# Designing a minibinder for a rhodanese domain

The target is a rhodanese domain-containing protein from Rhodobacterales: MTFTRRHIMALLAAVPFQSLATQSTAQSSDIWSATDSYAALSKGDIRMLDIRTPPEWAETGVAKGAWPVNLHDRSFGKRLFAAQELAQGRPVALICATGGRTGGVLGYLRQSAFAGFIDVSEGMMGSPAGPGWLKLGLPIVPAAEALAALPDVLRA

The starting design is a 66-residue minibinder with two helices: EEEEEELNELERYFKFFYFLFKEYLEELEEDNEDLDEEEIAEVAEDYFTYMEEFMESVLKKKKKKQ

Computed backbone of the complex, before any changes:
């Protein structure tokens, strides 16, 4: 039985956690309010993706200045990183309806050691983090207008 | 040295795309009846075509920028 080497590796893998402080700092910097996100977006300091579905975009409109990129499209990952390139070093914020989808995506990004993304956890419709883009009266555009403005590299 | 860095970067992208694929498959099954093995294989093949194209692009950019 080669348990000695596996036990040593298990003990090393069980060593907790210096990253607690690092995670706290990163978490604090990558979750923004809808109000702060719009202010930065309108100044050109960040870019934003609306990762909801086409029916959701049609129903509410899209956050003004955001790029509609459906999370459930098979090309989502390719388009996400293309958006980051278009951002040219600026953070890319993600918004969905109630923060569930963006929380998941940001989790995947953190687990894969990617940085430079923001979770607008209030969403369009509100969440425990706050009332959301729509209730705050932040600007929207019709879905057709947002889709027409979508850069070619971000299209499906 | 540089090949190891490229491999690690590709592994990070692959890990993220794998998480996205699981999300994509779960959503597809919520909207439809359960997919059989052949249907899942077709979905996976189509999905990872986009991943392969992206990964080739990442390698190309690193070679040109050195």
């Amino acid at each position: 039985m080669t348990f000695t080497r596996r036990h040593i590796m298990a003990l090393l893998a069980a060593v907790p956690f210096q990253s607690l402080a690092t995670q706290s700092t990163a978490q604090s910097s990558d979750i923004w309010s809808a109000t702060d996100s719009y202010a930065a977006l309108s100044k050109g300091d960040i870019r934003m993706l609306d990762i909801r579905t086409p029916p959701e975009w049609a129903e509410t409109g899209v956050a003004k200045g955001a790029w509609p990129v459906n999370l459930h499209d098979r090309s989502f990952g390719k388009r996400l990183f293309a958006a980051q390139e278009l951002a040219q070093g600026r953070p890319v914020a993600l918004i969905c309806a109630t923060g569930g989808r963006t929380g998941g995506v940001l989790g995947y990004l953190r687990q894969s050691a990617f940085a430079g993304f923001i979770d607008v956890s209030e969403g369009m419709m509100g969440s425990p983090a706050g009332p959301g883009w729509l209730k705050l009266g932040l600007p929207i555009v019709p879905a057709a207008e947002a889709l027409a403005a979508l850069p070619d590299v971000l299209r499906a | 040295e540089e090949e190891e860095e490229e491999l690690n970067e590709l592994e990070r992208y692959f890990k993220f795309f794998y998480f996205l694929f699981k999300e994509y498959l779960e959503e597809l099954e919520e909207d439809n009846e359960d997919l059989d093995e052949e249907e899942i294989a077709e979905v996976a093949e189509d999905y990872f075509t986009y991943m392969e194209e992206f990964m080739e692009s990442v390698l190309k950019k690193k070679k040109k920028k050195q």

The site combines the target's hydrophobic F76, L80, F81, V105, Y108 and F114 with a polar rim of H72, R74, K78 and E85. Binder helix 1 covers the hydrophobic patch, while helix 2 runs along R74, K78 and E85.

Each effect described here rests on a computer's assessment of a modelled interface, so neither structures nor outcomes are measured. Every variant is compared with the baseline, the best design up to that point.

## The aromatic patch and its rim

Binder Y13, in helix 1, rests on target F81 and F114. What follows from Y to K at position 13?

Predicted affinity decreases sharply, and the model cannot place the binder with confidence. A flexible, charged chain is probably a poor substitute for a ring beside these phenylalanines.

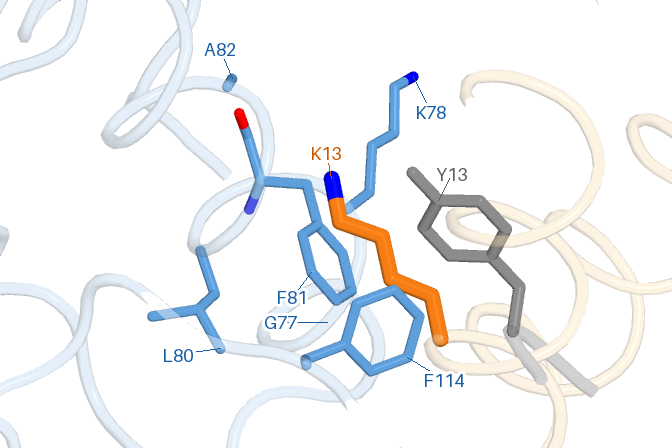
Y to K at position 13, overlaid on the earlier pose near target F81 and F114, with the old side chain gray, the new one orange and the target blue. The close-ups each come from a single predicted structure, whose polar contacts are dashed; the text follows the consensus of the predictions, so the two can differ.

Binder F19 lies against target Y108 and Q111, while Y50, in helix 2, hydrogen-bonds to R74 and touches S75. What about F to Y at position 19 with Y to D at position 50?

This variant is predicted to bind better and becomes the baseline. Y19 keeps the packing and adds a hydrogen bond to Q111, while D50 only grazes R74 and K78. The new hydroxyl or the acid near those positive charges could be responsible.

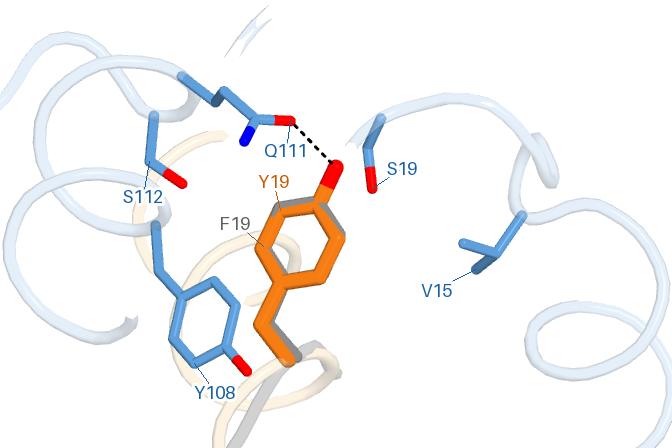
F to Y at position 19 near target Y108 and Q111, with the old binder overlaid on the new pose.

Binder Y13 contacts target F81 and F114, E27 touches H72, and D46 brushes R74. How does the design take Y to F at position 13, E to Q at position 27 and D to E at position 46?

Predicted affinity holds steady, so the baseline stays. Q27 hydrogen-bonds to H72 and E46 forms a salt bridge with R74, without net benefit. F13 packs as before, suggesting that the hydroxyl is dispensable.

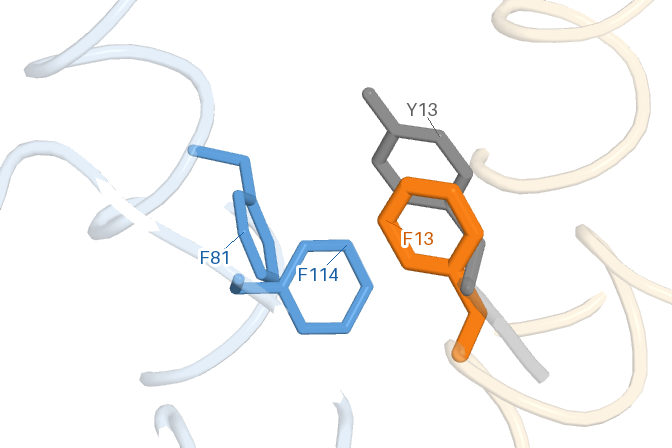
Y to F at position 13 beside target F81 and F114.

Binder E9 has no stable contact, E27 meets target H72, and F54 lies on K78 and F81. What comes of E to L at position 9, E to R at position 27 and F to Y at position 54?

Predicted affinity increases, and all three swaps carry forward. L9 stays free, R27 hydrogen-bonds to H72, and Y54 keeps its partners. Binder M51 also reaches K78. Tyrosine may suit this partly polar edge, but no swap can be credited alone.

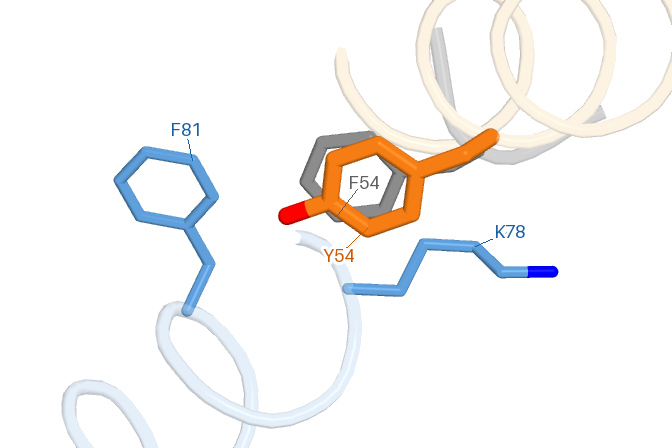
F to Y at position 54 beside target K78 and F81.

Binder F17 sits on target G77 and F81, and E23 hydrogen-bonds to Y108. What happens with F to Y at position 17 and E to V at position 23?

The pair is predicted to bind worse. Y17 adds a hydrogen bond to the K78 backbone, while V23 leaves Y108 for L71. Burying a hydroxyl can cost more than its bond repays, though this variant cannot separate the swaps.

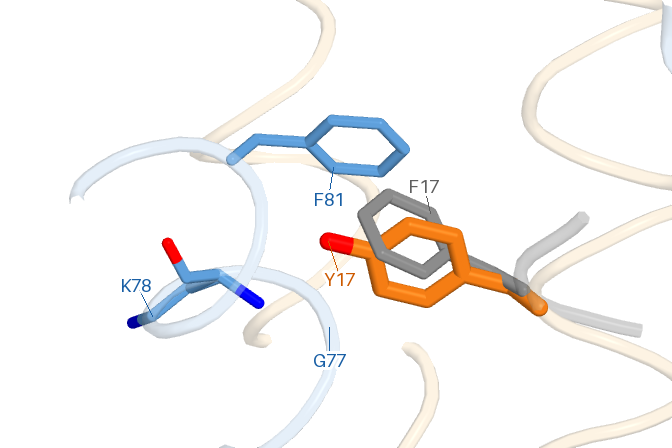
F to Y at position 17 near target G77, K78 and F81.

Binder K15 touches target S112 and bonds to the Q111 backbone, while A41 skims M9. Do K to R at position 15 and A to T at position 41 matter?

The prediction hardly moves. R15 rests on target L20 and S112 without the backbone bond, and T41 has no lasting contact. Both positions appear peripheral.

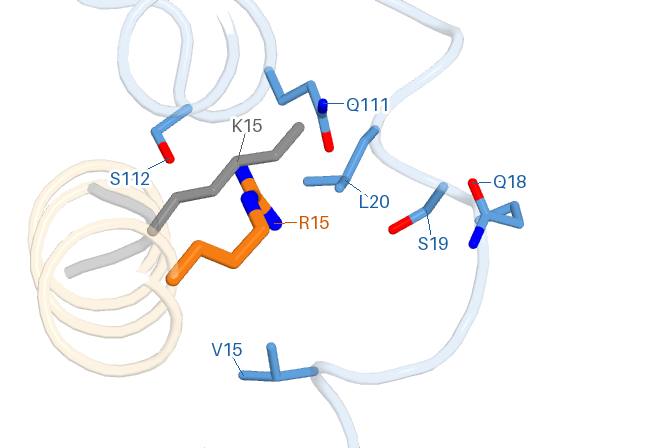
K to R at position 15 near target L20, Q111 and S112.

The backbone of binder D46 hydrogen-bonds to target R74. What does D to N at position 46 do?

Predicted affinity is essentially unchanged. N46 is only just in reach of R74, so neither the charge nor that bond seems important.

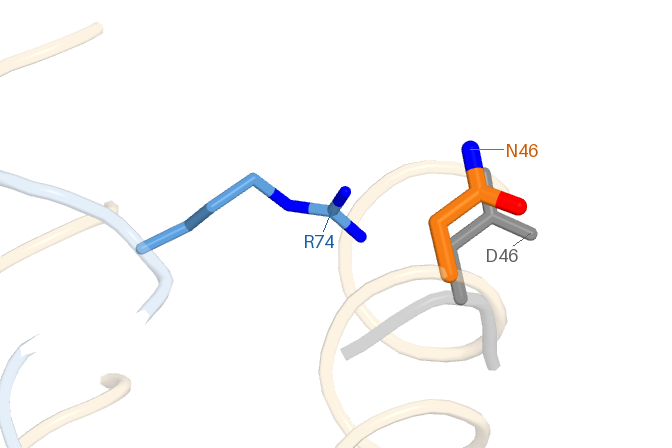
D to N at position 46 beside target R74.

## Contacts around L71 and F81

Binder E23 bonds to target Y108, and Y54 covers K78 and F81. How do E to Q at position 23 and Y to L at position 54 fare?

Predicted affinity decreases. Q23 moves to L71 and H72, and L54 touches G77, K78 and F81. Binder R12 also loses its bonds to the S112 and A113 backbone. Leucine may cover F81 less well than a ring does, but either swap could be at fault.

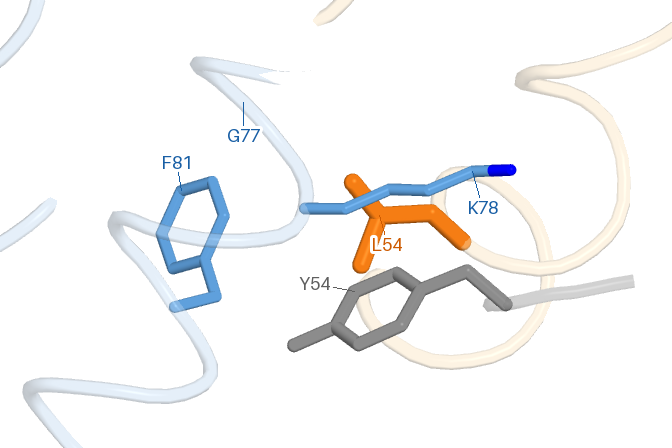
Y to L at position 54 near target G77, K78 and F81.

Binder Y13 still lies on target F81 and F114. What does Y to K at position 13 do on this baseline?

The variant is predicted to bind worse. K13 reaches both phenylalanines, but binder Y54 loses F81 and F16 loses F114. Touching the same residues apparently does not replace aromatic packing.

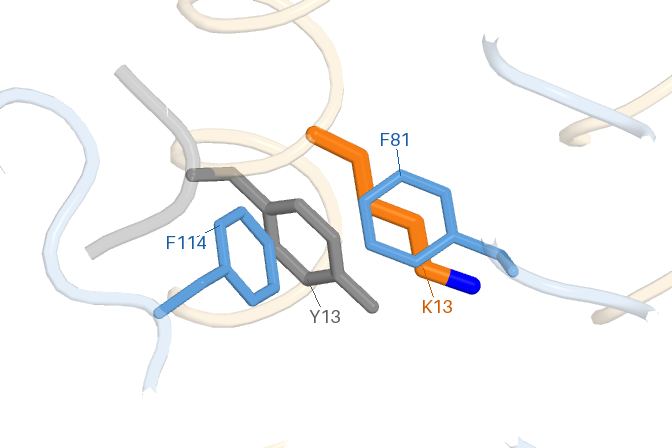
Y to K at position 13 beside target F81 and F114.

Binder E23 hydrogen-bonds to target Y108. What about E to V at position 23 alone?

Predicted affinity increases, making this the baseline. V23 packs against L71, and binder Y19 trades its Q111 bond for one to the V105 backbone, settling on G104 and V105. A small hydrophobic side chain probably suits L71 and lets Y19 reposition. The result also implicates tyrosine at position 17 in the earlier paired loss.

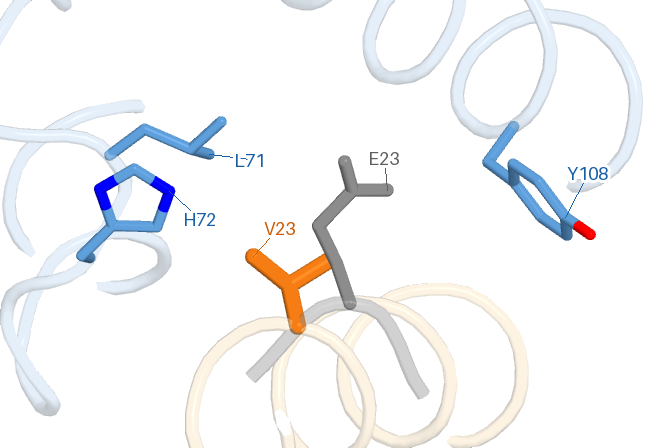
E to V at position 23 near target L71, H72 and Y108.

Binder Y13 contacts target F81 and F114, and K61 forms a salt bridge with E85. What results from Y to K at position 13 with K to R at position 61?

Predicted affinity decreases. Both new residues keep the old partners, though binder R12 slips off A113. Given its earlier showings, K13 is the likely cause.

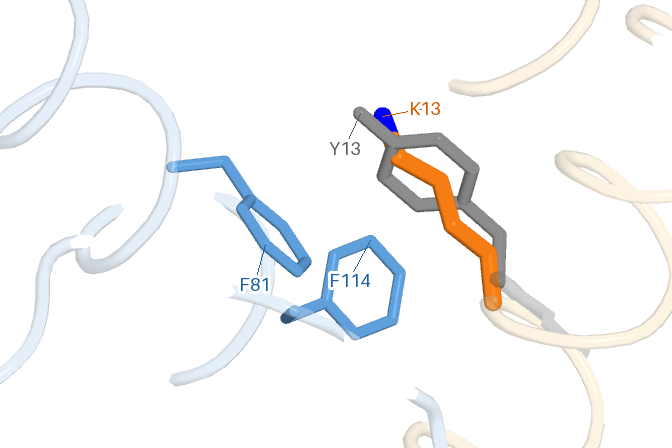
Y to K at position 13 next to target F81 and F114.

Binder R12 bonds to the backbone of target S112 and A113, Y13 lies on F81 and F114, and Y24 touches R74. What follows R to Y at position 12, Y to L at position 13 and Y to F at position 24?

The trio is predicted to bind worse, and the pose shifts. L13 and F24 keep their partners, while Y12 lies on S112 and F114 without the backbone bonds. Losing those bonds or the ring at position 13 could explain it.

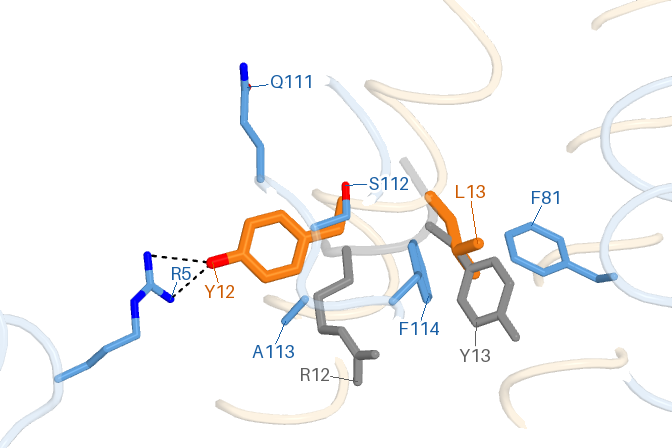
R to Y at position 12 and Y to L at position 13, near target F81, S112, A113 and F114.

## Along both helices

In helix 2, binder E37 is free, E45 pairs with target R5, and K61 with E85. What is the effect of E to P at position 37, E to R at position 45 and K to R at position 61?

Predicted affinity stays level, although the pose moves. P37 and R45 make no stable contact, and R61 retains E85. The R5 salt bridge looks expendable.

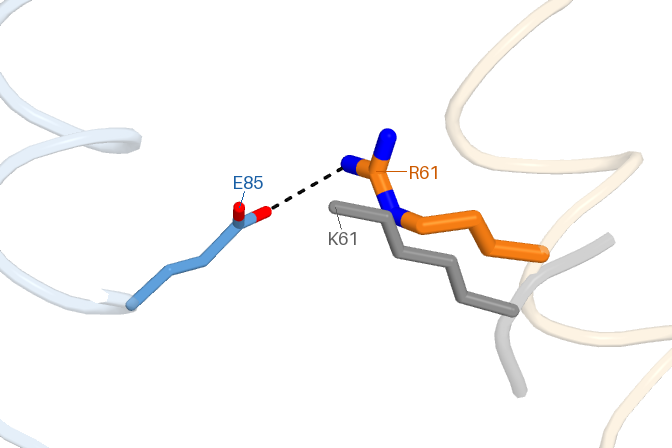
K to R at position 61 beside target E85.

Binder L20 meets target F76, K22 is free, and Y54 lies on K78 and F81. How do L to F at position 20, K to V at position 22 and Y to F at position 54 turn out?

Predicted affinity decreases steeply. F20 reaches L71, F76, G77, L80 and V105, V22 touches target F17, and F54 keeps its partners. The pose shifts, with binder Y13 losing F114 and F16 losing V105. The larger ring at position 20 may crowd the core, though it is not tested alone.

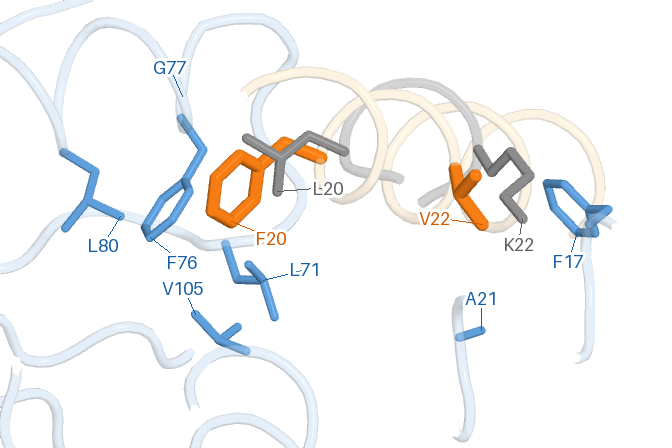
L to F at position 20 and K to V at position 22, near target F17, L71, F76, L80 and V105.

Binder F14 touches target L12, V23 touches L71, and E42 is free. What about F to H at position 14, V to Y at position 23 and E to F at position 42?

This combination is predicted to bind worse. H14 and F42 lack stable contacts. Y23 adds a bond to H72, but binder Y19 returns from V105 to Q111. Bulk at position 23 may undo valine's benefit, and losing L12 may contribute.

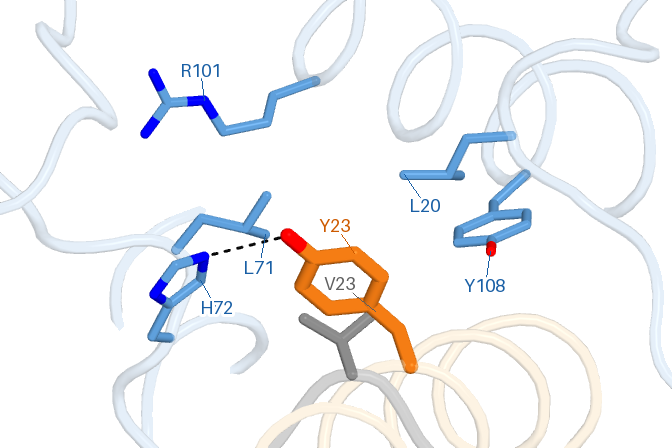
V to Y at position 23 near target L71, H72 and Y108.

Binder K22 has no regular partner, and Y47 leans on target R74. What do K to R at position 22 and Y to F at position 47 change?

Predicted affinity is much the same. R22 stays free and F47 keeps R74, suggesting that the ring suffices. Binder R27 loses its H72 bond at no evident cost.

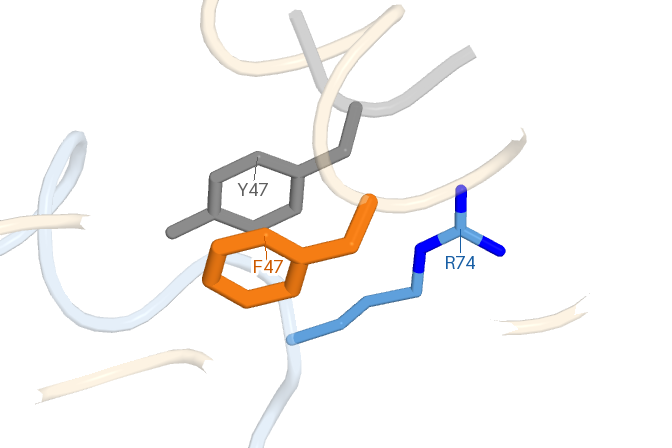
Y to F at position 47 beside target R74.

Binder F14 rests on target L12, and F17 on G77. What happens with F to Y at position 14 and F to K at position 17?

The variant is predicted to bind far worse. Y14 spreads over I8, L11 and L12, but K17 leaves G77 and merely grazes R74 as the pose shifts. Replacing a core ring with a positive charge near R74 and K78 is the likelier culprit.

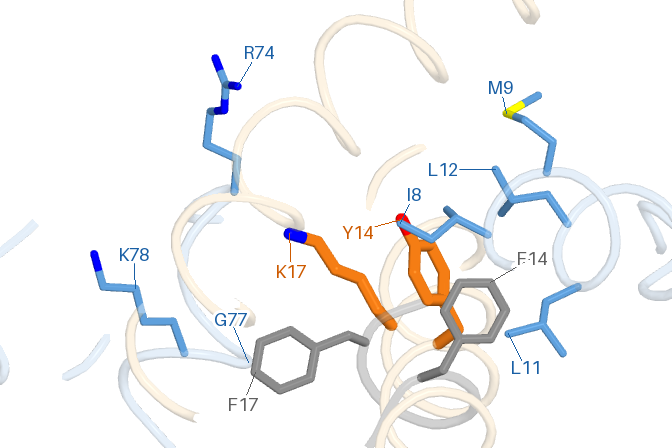
F to Y at position 14 and F to K at position 17, near target I8, L11, L12, R74 and G77.

Binder E1 and K65, at opposite ends of the chain, have no stable target contacts. What comes of E to S at position 1 and K to L at position 65?

Predicted affinity increases, giving a new baseline. Neither new residue engages the target, so their contacts offer no explanation. Elsewhere, binder Y18, M51 and E52 gain target V15, F3 and T2, respectively.

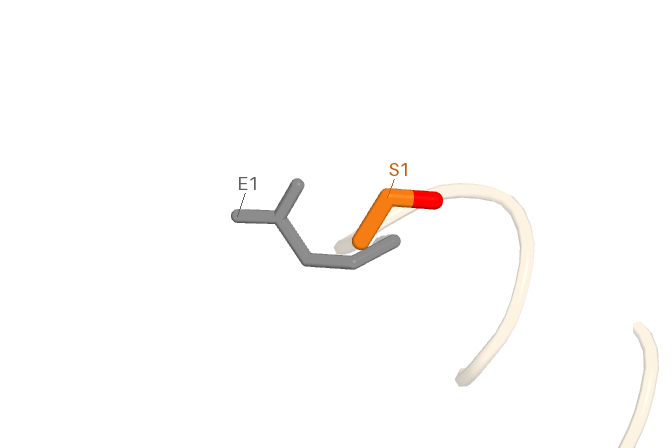
E to S at position 1, with no target residue near enough to draw.

Binder K22 now brushes target V15, and Y47 still meets R74. How do K to R at position 22 and Y to F at position 47 fare here?

Again, predicted affinity barely differs, and the baseline stands. R22 skims target F17 and F47 stays on R74, consistent with both positions tolerating similar side chains.

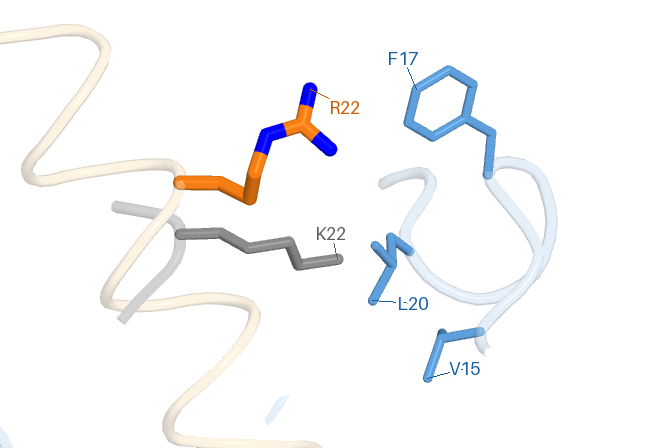
K to R at position 22 near target V15, F17 and L20.

## The whole interface

The best design carries S1, L9, Y19, V23, R27, D50, Y54 and L65: SEEEEELNLLERYFKFFYYLFKVYLERLEEDNEDLDEEEIAEVAEDYFTDMEEYMESVLKKKKKLQ

It is predicted to bind far better than the start, with a confidently modelled interface.

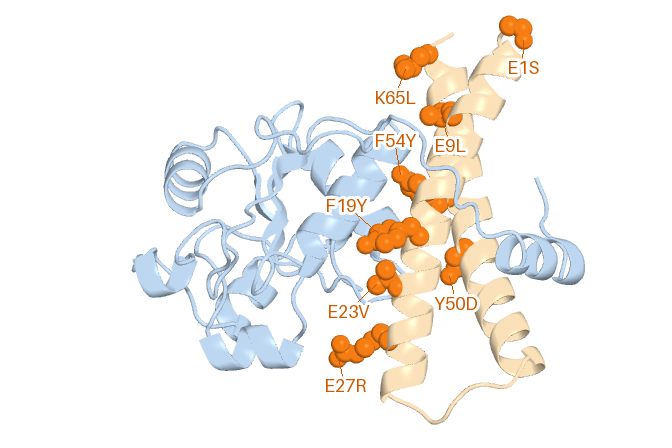
The final complex, with the target pale blue, the binder pale orange and side chains that differ from the start as orange spheres.

The predictions favor a hydrophobic face on binder helix 1: an aromatic ring at position 13 against target F81 and F114, phenylalanine at 17 over G77, leucine at 20 against F76, and valine at 23 against L71. F16, never swapped, sits centrally among target L80, F81, V105, Y108 and L109. Binder R12 and Y19 add hydrogen bonds to the target backbone.

On helix 2, the favored design puts Y54 on target K78 and F81, D50 by R74, and a positive residue at position 61 by E85, though none of these is tested alone.

The predictions argue against lysine at position 13 and tyrosine at 17. Less certainly, because other swaps come with them, they disfavor lysine at 17, large rings at 20 or 23, and losing R12 or Y54. Extra polar contacts at the rim do not reliably raise predicted affinity.